# What makes a minibinder suit the CheX protein from Rhodobacterales?

Target, CheX protein from Rhodobacterales: MMTITYKLPGHLDSAVAAPLASELTDRCGQPICIDAGEVTFVGTLPLQILVAARKQWAEDEQSFQIAPLSQAFVASVEGLGVSLQDINATDTGLAAGEGRA
Starting binder, and the first reference: SKGEILKIAIRVGERVRAEVLAELKKLGPSSETWQKIFRIQLKWISIIAEAVKSGESPEEIEEEVEEEATEELEEVIEEAQ

Every structure and every binding outcome below is computed, not measured in a lab.

## The first turns of helix 1, with a look at helix 2

The first mutant carries one change, I5W, near the start of the binder's helix 1. It is predicted to bind the target far less tightly than the reference. Ile5 rests against the target's Gln56 and Glu59, and its backbone hydrogen-bonds with Gln56. With Trp5 the model finds no placement it can trust, so there are no new contacts to compare. My inference is that tryptophan is too bulky here. The reference stays as it is.

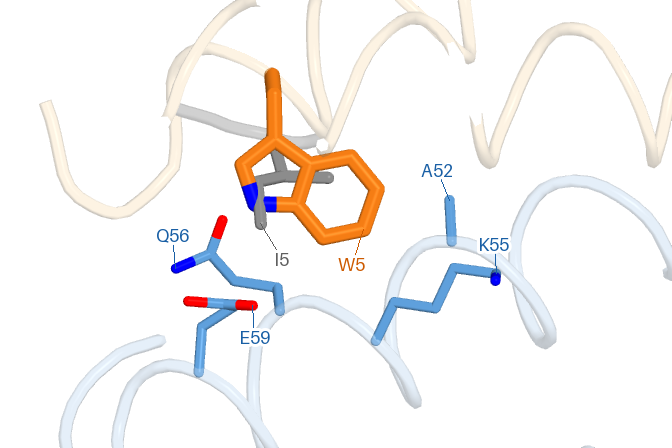
Close-up of I5W, with the old side chain in gray, the new one in orange, and the target's Ala52, Lys55, Gln56 and Glu59 in blue. Only one of the repeated predictions is pictured each time, with dashes for its possible hydrogen bonds; a bond that most other predictions lack is treated as absent in the text.

Next come four changes at once: K2I, I5V, F38I and L42M. Should they be adopted, the target is predicted to be held much more weakly. In the reference, Lys2 in the leading loop touches the target's Asp26 and Cys28 and hydrogen-bonds to the backbone of Asp26. On helix 2, Phe38 covers Thr44, Leu47, Gln48, Leu80 and Val82, while Leu42 meets Val51. The mutant has no dependable modelled pose, so the loss can't be pinned on any one change. The reference is kept.

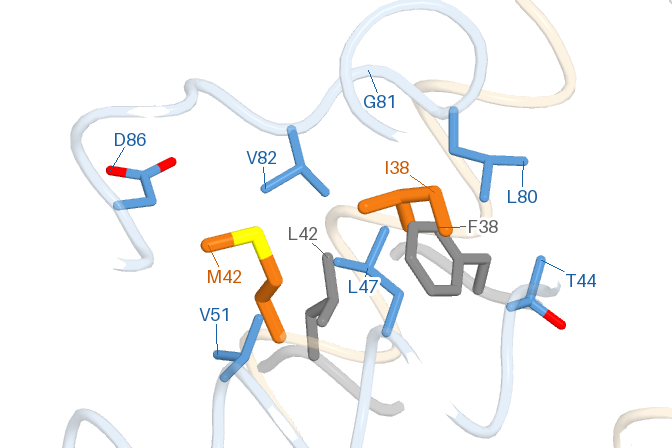
Close-up of F38I and L42M, with the target's Thr44, Leu47, Val51, Leu80, Gly81, Val82 and Asp86 drawn.

Now L6F alone, one position along from Ile5. Predicted engagement of the target wanes badly. Leu6 sits against the target's Leu24, Ala52, Ala53 and Gln56. Phe6 keeps all of those and adds Ala21, Thr25 and Ile49, and the backbone hydrogen bond with Gln56 survives. The only listed loss is Lys2's bond to the backbone of Asp26. These contacts don't explain so large a drop; more touching isn't always better. The reference doesn't move.

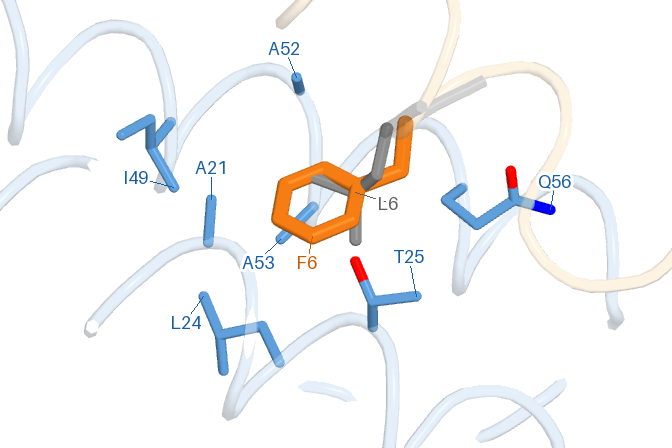
Close-up of L6F, with the target's Ala21, Leu24, Thr25, Ile49, Ala52, Ala53 and Gln56 drawn.

## The middle of helix 1 and the Thr44–Leu80 patch

This mutant combines E4A, E14F, F38H and W44Y. Introduced into the reference, the set produces a predicted gain in binding. Glu14 touches nothing steadily, whereas Phe14 lies against the target's Ala17, Ala18, Leu45 and Ile49. His38 gives up Leu47 and Val82 but keeps Thr44, Gln48 and Leu80, and adds hydrogen bonds to Gln48 and to the backbone of Leu80. Position 4 keeps its backbone bond with Gln56, and position 44 has no steady contact either way. A greasy ring suits the nonpolar surface facing position 14, which may contribute, but the four changes aren't separated. All four carry forward into the new reference.

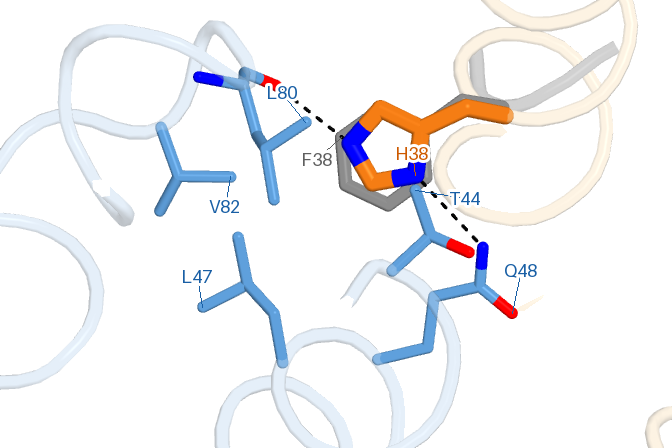
Close-up of F38H, with the target's Thr44, Leu47, Gln48, Leu80 and Val82 drawn.

G13L is a single change right beside the new Phe14. This mutant is predicted to bind the target more tightly than the reference. Gly13 has no side chain to offer and no steady contact with the target; Leu13 reaches the target's Gln48 and rests against it. The plain inference is that a side chain now fills space that glycine leaves empty. Because this is the only change, the gain belongs to it. Leu13 joins the reference.

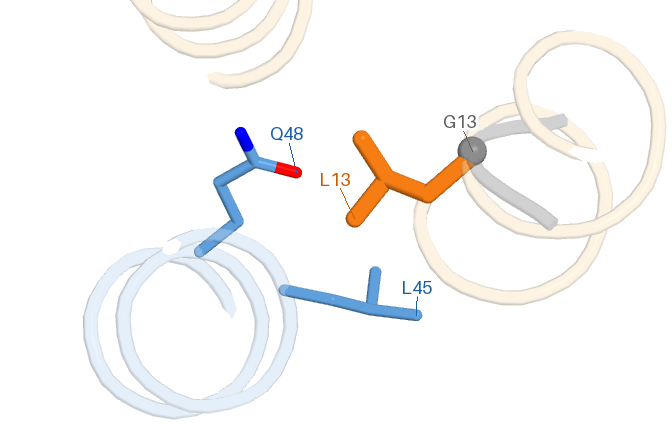
Close-up of G13L, with the target's Leu45 and Gln48 drawn.

## Helix 2 over Val51 and Lys55

L42D puts an acid in the middle of helix 2. Should it be adopted, the target is predicted to be held much more weakly. Leu42 now covers the target's Val51 and Val82. Asp42 drops both and forms a salt bridge with Lys55 instead. Elsewhere, Lys53 pairs with Glu59 and Lys2 regains its bond to the backbone of Asp26, but His38 loses its bond to the backbone of Leu80. I infer that a charged side chain is a poor replacement for a greasy one against two valines, even with a salt bridge in return. The reference keeps Leu42.

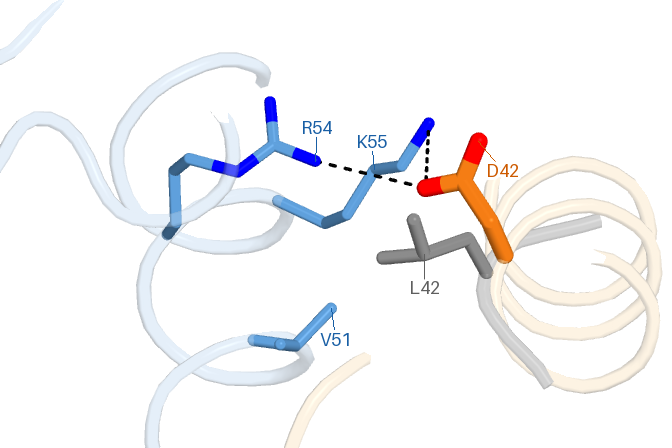
Close-up of L42D, the old binder laid onto the new pose, with the target's Val51, Arg54 and Lys55 drawn.

Four changes again: K2E, L6F, A9E and S46Y. Predicted engagement of the target wanes, plainly but not drastically. Phe6 again adds the target's Ala21, Thr25 and Ile49 to what Leu6 already touches. Glu9 settles against Ala52, which Ala9 only grazes, and Tyr46 lies over Val51 and Lys55. Position 2 has no steady contact before or after. Against those gains, Ile5 loses Lys55 and Gln56, and Ile45 loses Lys55. Perhaps the larger side chains disturb their neighbors, but no single change can be blamed. The reference is unchanged.

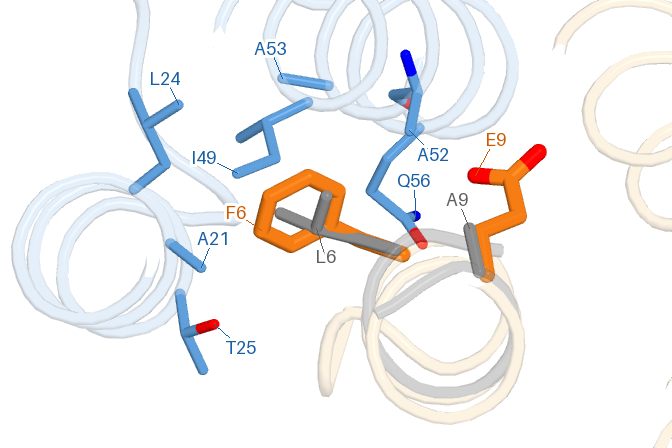
Close-up of L6F and A9E, with the target's Ala21, Leu24, Thr25, Ile49, Ala52, Ala53 and Gln56 drawn.

The next mutant alters one face of helix 2 with Q35I, Q41Y, I45M and A49E. Introduced into the reference, these changes produce a large predicted loss in binding. Tyr41 still covers the target's Gln48 but no longer hydrogen-bonds to it. Met45 keeps Ala52 and Lys55 and loses Gln48 and Val51. Glu49 gains a salt bridge with Lys55, and Ile35 makes only a faint contact with Gly79. The thinner contact at 45 may matter, though the changes arrive together and can't be ranked. None is kept.

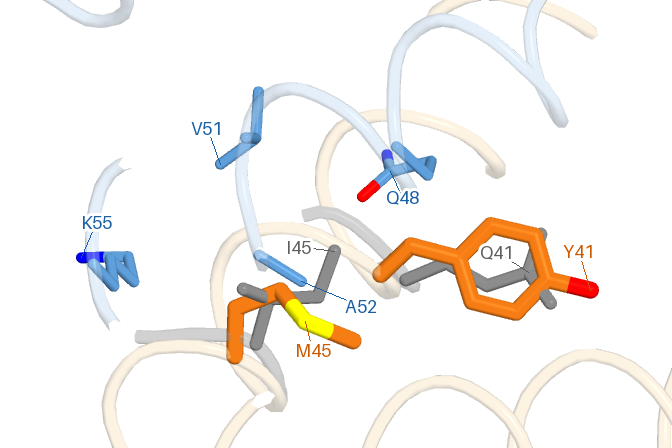
Close-up of I45M and Q41Y, with the target's Gln48, Val51, Ala52 and Lys55 drawn.

## Back to the loop and the start of helix 1

G3L and I5F come as a pair. The mutant is predicted to bind the target less tightly than the reference. Leu3 gains a contact with the target's Cys28. Phe5 reaches Ala52 and keeps Lys55 and Gln56, but loses Glu59 along with its backbone hydrogen bond to Gln56. Ala4 loses its backbone bond to Gln56 too, although Lys2 picks one up. I infer that the extra bulk shifts the start of the helix; which change does it is unclear. The reference stands.

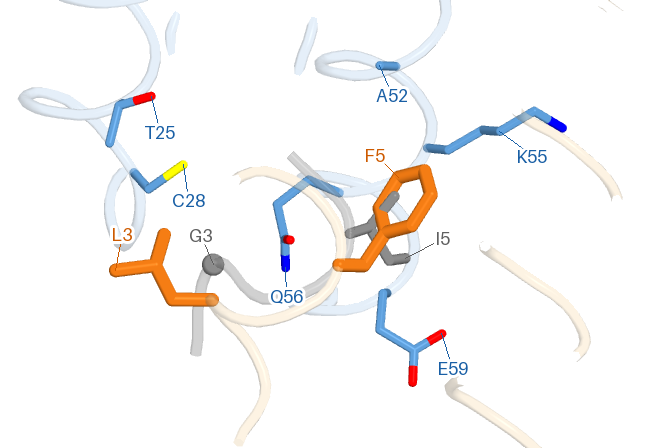
Close-up of I5F and G3L, with the target's Thr25, Cys28, Ala52, Lys55, Gln56 and Glu59 drawn.

Here the changes are I5V, L6V and K7L on helix 1, plus K53Y on helix 2. Should they be adopted, the target is predicted to be held much more weakly. In the reference, Ile5 covers the target's Lys55, Gln56 and Glu59, Leu6 covers Leu24, Ala52, Ala53 and Gln56, Lys7 lies against Thr25, and Lys53 just reaches Glu59. The model gives no trustworthy pose for the mutant, so what replaces these contacts is unknown. Valine is smaller than either residue it replaces, which may leave gaps, but that is only a guess. The reference remains.

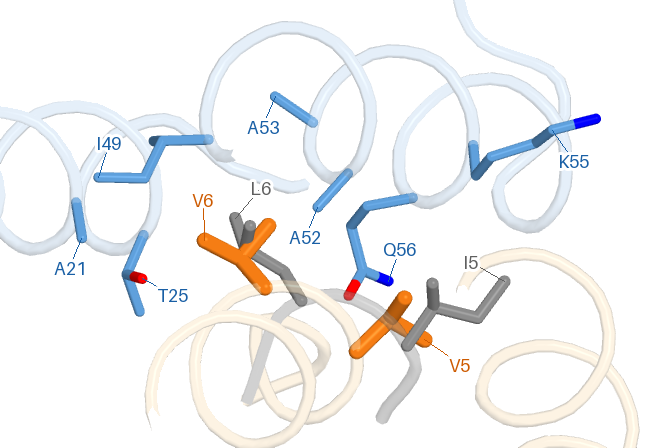
Close-up of L6V and I5V, with the target's Ala21, Thr25, Ile49, Ala52, Ala53, Lys55 and Gln56 drawn.

## Helix 2, residue by residue

S46G is a small change on helix 2. Predicted engagement of the target persists essentially unchanged. Ser46 only brushes the target's Lys55, and so does Gly46. With so little contact to lose, a flat result makes sense. The reference keeps Ser46.

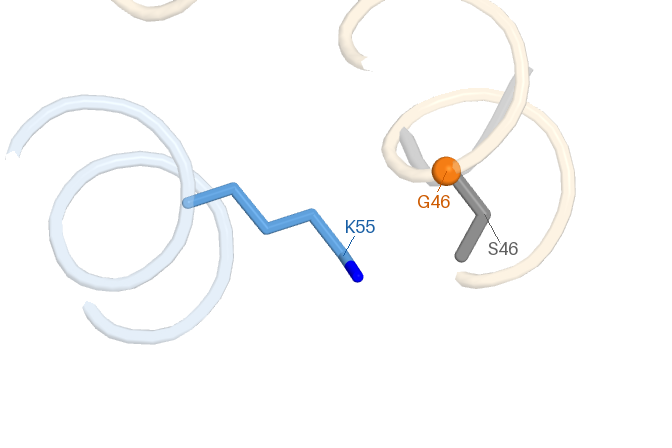
Close-up of S46G, with the target's Lys55 drawn.

H38R and L42V are tried together. Introduced into the reference, they produce a large predicted loss in binding. Arg38 keeps the target's Thr44 and Leu80 and the bond to the backbone of Leu80, but loses the hydrogen bond to Gln48. Val42 loses Val51 and Val82 and merely grazes Gln48. Phe14 also loses Ile49. Valine's shorter side chain plausibly accounts for the lost contact at 42, but the pair can't be split. Both changes are dropped.

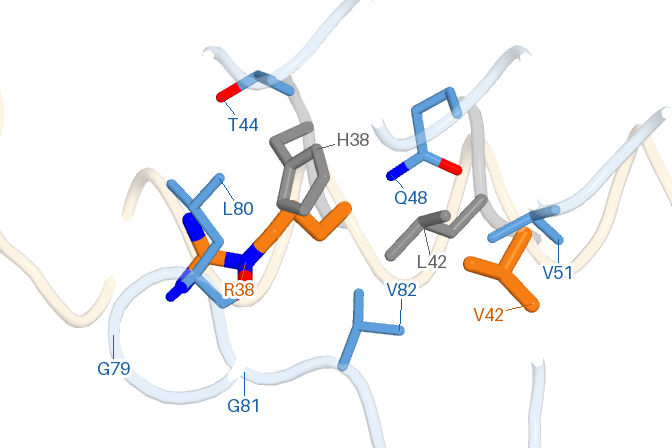
Close-up of H38R and L42V, with the target's Thr44, Gln48, Val51, Gly79, Leu80, Gly81 and Val82 drawn.

I45Y stands alone. This mutant is predicted to bind the target less tightly than the reference. Ile45 covers the target's Gln48, Val51, Ala52 and Lys55. Tyr45 keeps the last three and trades its contact with Gln48's side for a hydrogen bond to that residue's backbone. Away from the site of change, Ile5 loses Lys55, Phe14 loses Ile49 and Arg17 loses its hydrogen bond to Thr44. A larger aromatic side chain may push these neighbors off their spots. Ile45 stays in the reference.

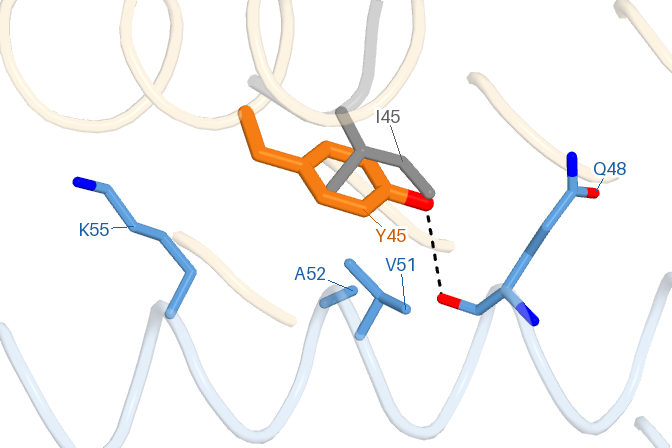
Close-up of I45Y, with the target's Gln48, Val51, Ala52 and Lys55 drawn.

Q35K and Q41Y come next. Should they be adopted, the target is predicted to be held about equally tightly. Gln35 only skims the target's Leu80, and Lys35 has no steady contact. Gln41 both covers and hydrogen-bonds to Gln48; Tyr41 covers it without the bond. Arg17 loses its bond to Thr44 as well. The ring's surface may compensate for the lost polar contact, but two changes could also be cancelling out. The reference isn't updated.

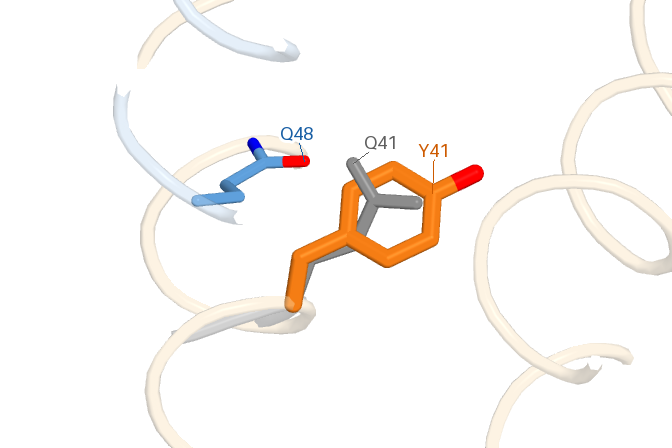
Close-up of Q41Y, with the target's Gln48 drawn.

The pair K2G and H38Q returns to the loop and to position 38. Predicted engagement of the target wanes. Position 2 has no steady contact before or after. Gln38 keeps the target's Thr44 and the hydrogen bonds to Gln48 and to the backbone of Leu80, but no longer rests against Leu80 itself. Glutamine lacks histidine's flat ring, which may be why that contact goes, though K2G can't be cleared of blame. His38 and Lys2 stay.

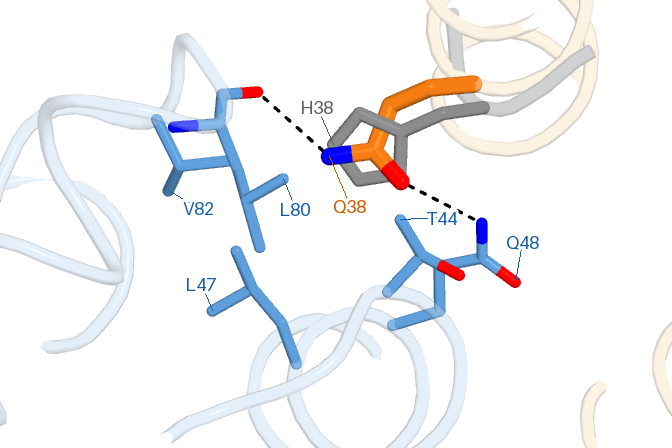
Close-up of H38Q, with the target's Thr44, Leu47, Gln48, Leu80 and Val82 drawn.

I45V trims one carbon from Ile45. Introduced into the reference, it produces no real net change in predicted binding. Val45 keeps the target's Val51, Ala52 and Lys55 and loses Gln48, while the binder's Leu42 picks up Gln48. The side chain is still greasy and branched, so most of its role survives. The reference keeps isoleucine.

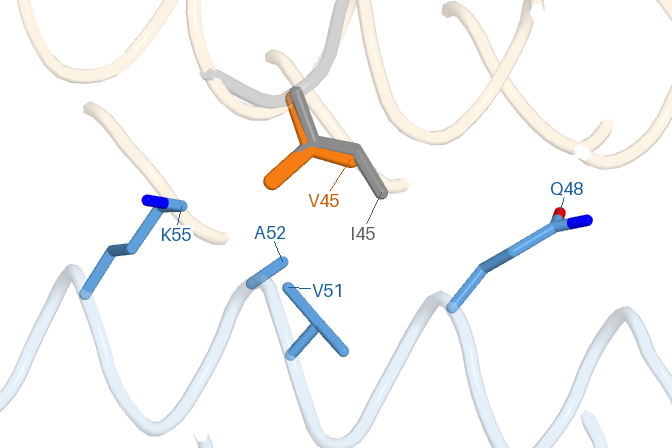
Close-up of I45V, with the target's Gln48, Val51, Ala52 and Lys55 drawn.

## Both helices together

This mutant spans both helices: L6N, A9L, F14K and L42A. It is predicted to bind the target far less tightly than the reference. Leu6, Phe14 and Leu42 all rest on largely nonpolar parts of the target, with Phe14 against Ala17, Ala18, Ala21, Leu45 and Ile49. The changes make two of them polar and shrink the third. That could well undercut the interface, but no reliable pose emerges, so the contacts can't confirm it. The reference is untouched.

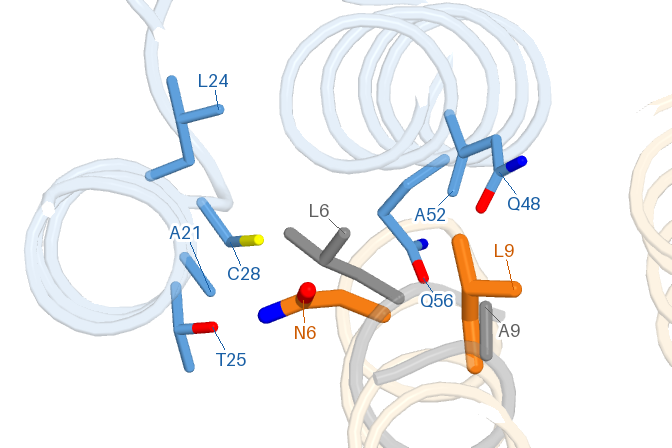
Close-up of L6N and A9L, the variant laid onto the earlier design's pose, with the target's Ala21, Leu24, Thr25, Cys28, Gln48, Ala52 and Gln56 drawn.

Q35M and Q41L swap two polar residues on helix 2 for greasy ones. Should they be adopted, the target is predicted to be held more tightly. Met35 now rests firmly against the target's Leu80, which Gln35 only skims. Leu41 still covers Gln48 but gives up the hydrogen bond. Nonpolar contact with Leu80 is a plausible source of the gain, though the two changes aren't tested apart. Both go into the reference.

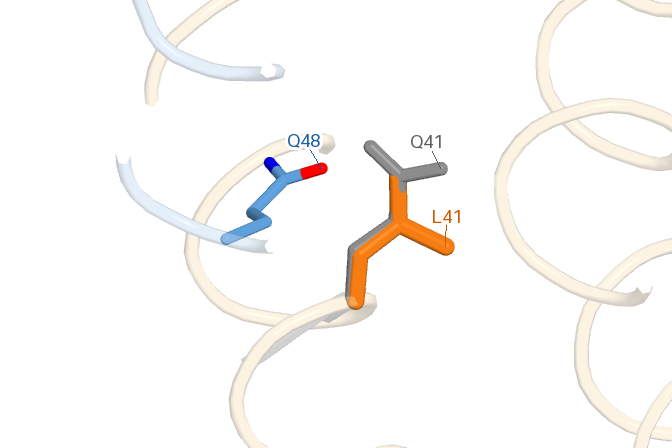
Close-up of Q41L, with the target's Gln48 drawn.

That last reference is the best design overall, with a predicted improvement over the starting binder that is large.

Final binder: SKGAILKIAIRVLFRVRAEVLAELKKLGPSSETWMKIHRILLKYISIIAEAVKSGESPEEIEEEVEEEATEELEEVIEEAQ

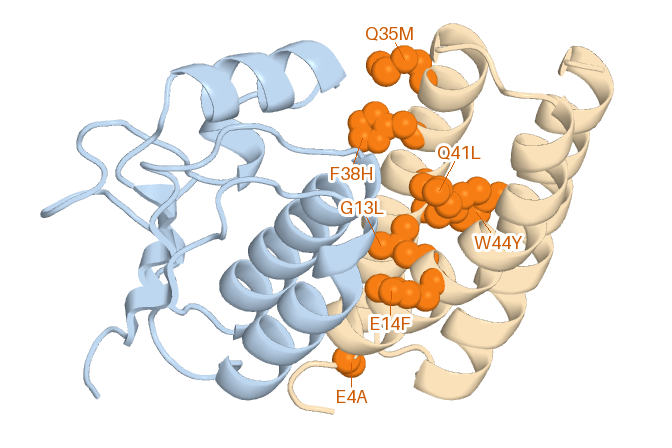
The whole final complex, with the target in pale blue, the binder in pale orange, and the side chains that differ from the start as orange spheres.

## What this target wants from a binder

The predictions favor two helices that lay mostly greasy side chains over the target's helices, with a few polar contacts at the edges. On helix 1, keep Leu6 against Leu24, Ala52 and Ala53: phenylalanine there is costly even alone, and valine and asparagine appear only in groups that lose. Keep Ile5 too. Tryptophan alone is very costly, while the evidence against valine and phenylalanine comes from combinations. Leucine at 13 is the clearest single gain. Phenylalanine at 14 suits the patch of Ala17, Ala18, Leu45 and Ile49, though it arrives with other changes.

On helix 2, position 42 wants leucine over Val51 and Val82. Aspartate fails there alone in the predictions, and methionine, valine and alanine all sit in losing groups. Position 45 wants a branched, greasy side chain: isoleucine and valine come out about level, and tyrosine does worse. Histidine at 38 combines contact with Thr44 and Leu80 with hydrogen bonds to Gln48 and the backbone of Leu80; arginine and glutamine both accompany losses, never alone. Methionine at 35 and leucine at 41 are favored as a pair.

Avoid trading greasy cover for a salt bridge to Lys55, and avoid adding bulk at 5 or 6 just to touch more of the target. Position 46 tolerates glycine, so it is a poor place to look for gains by trimming. Position 2 remains open, since it never changes alone.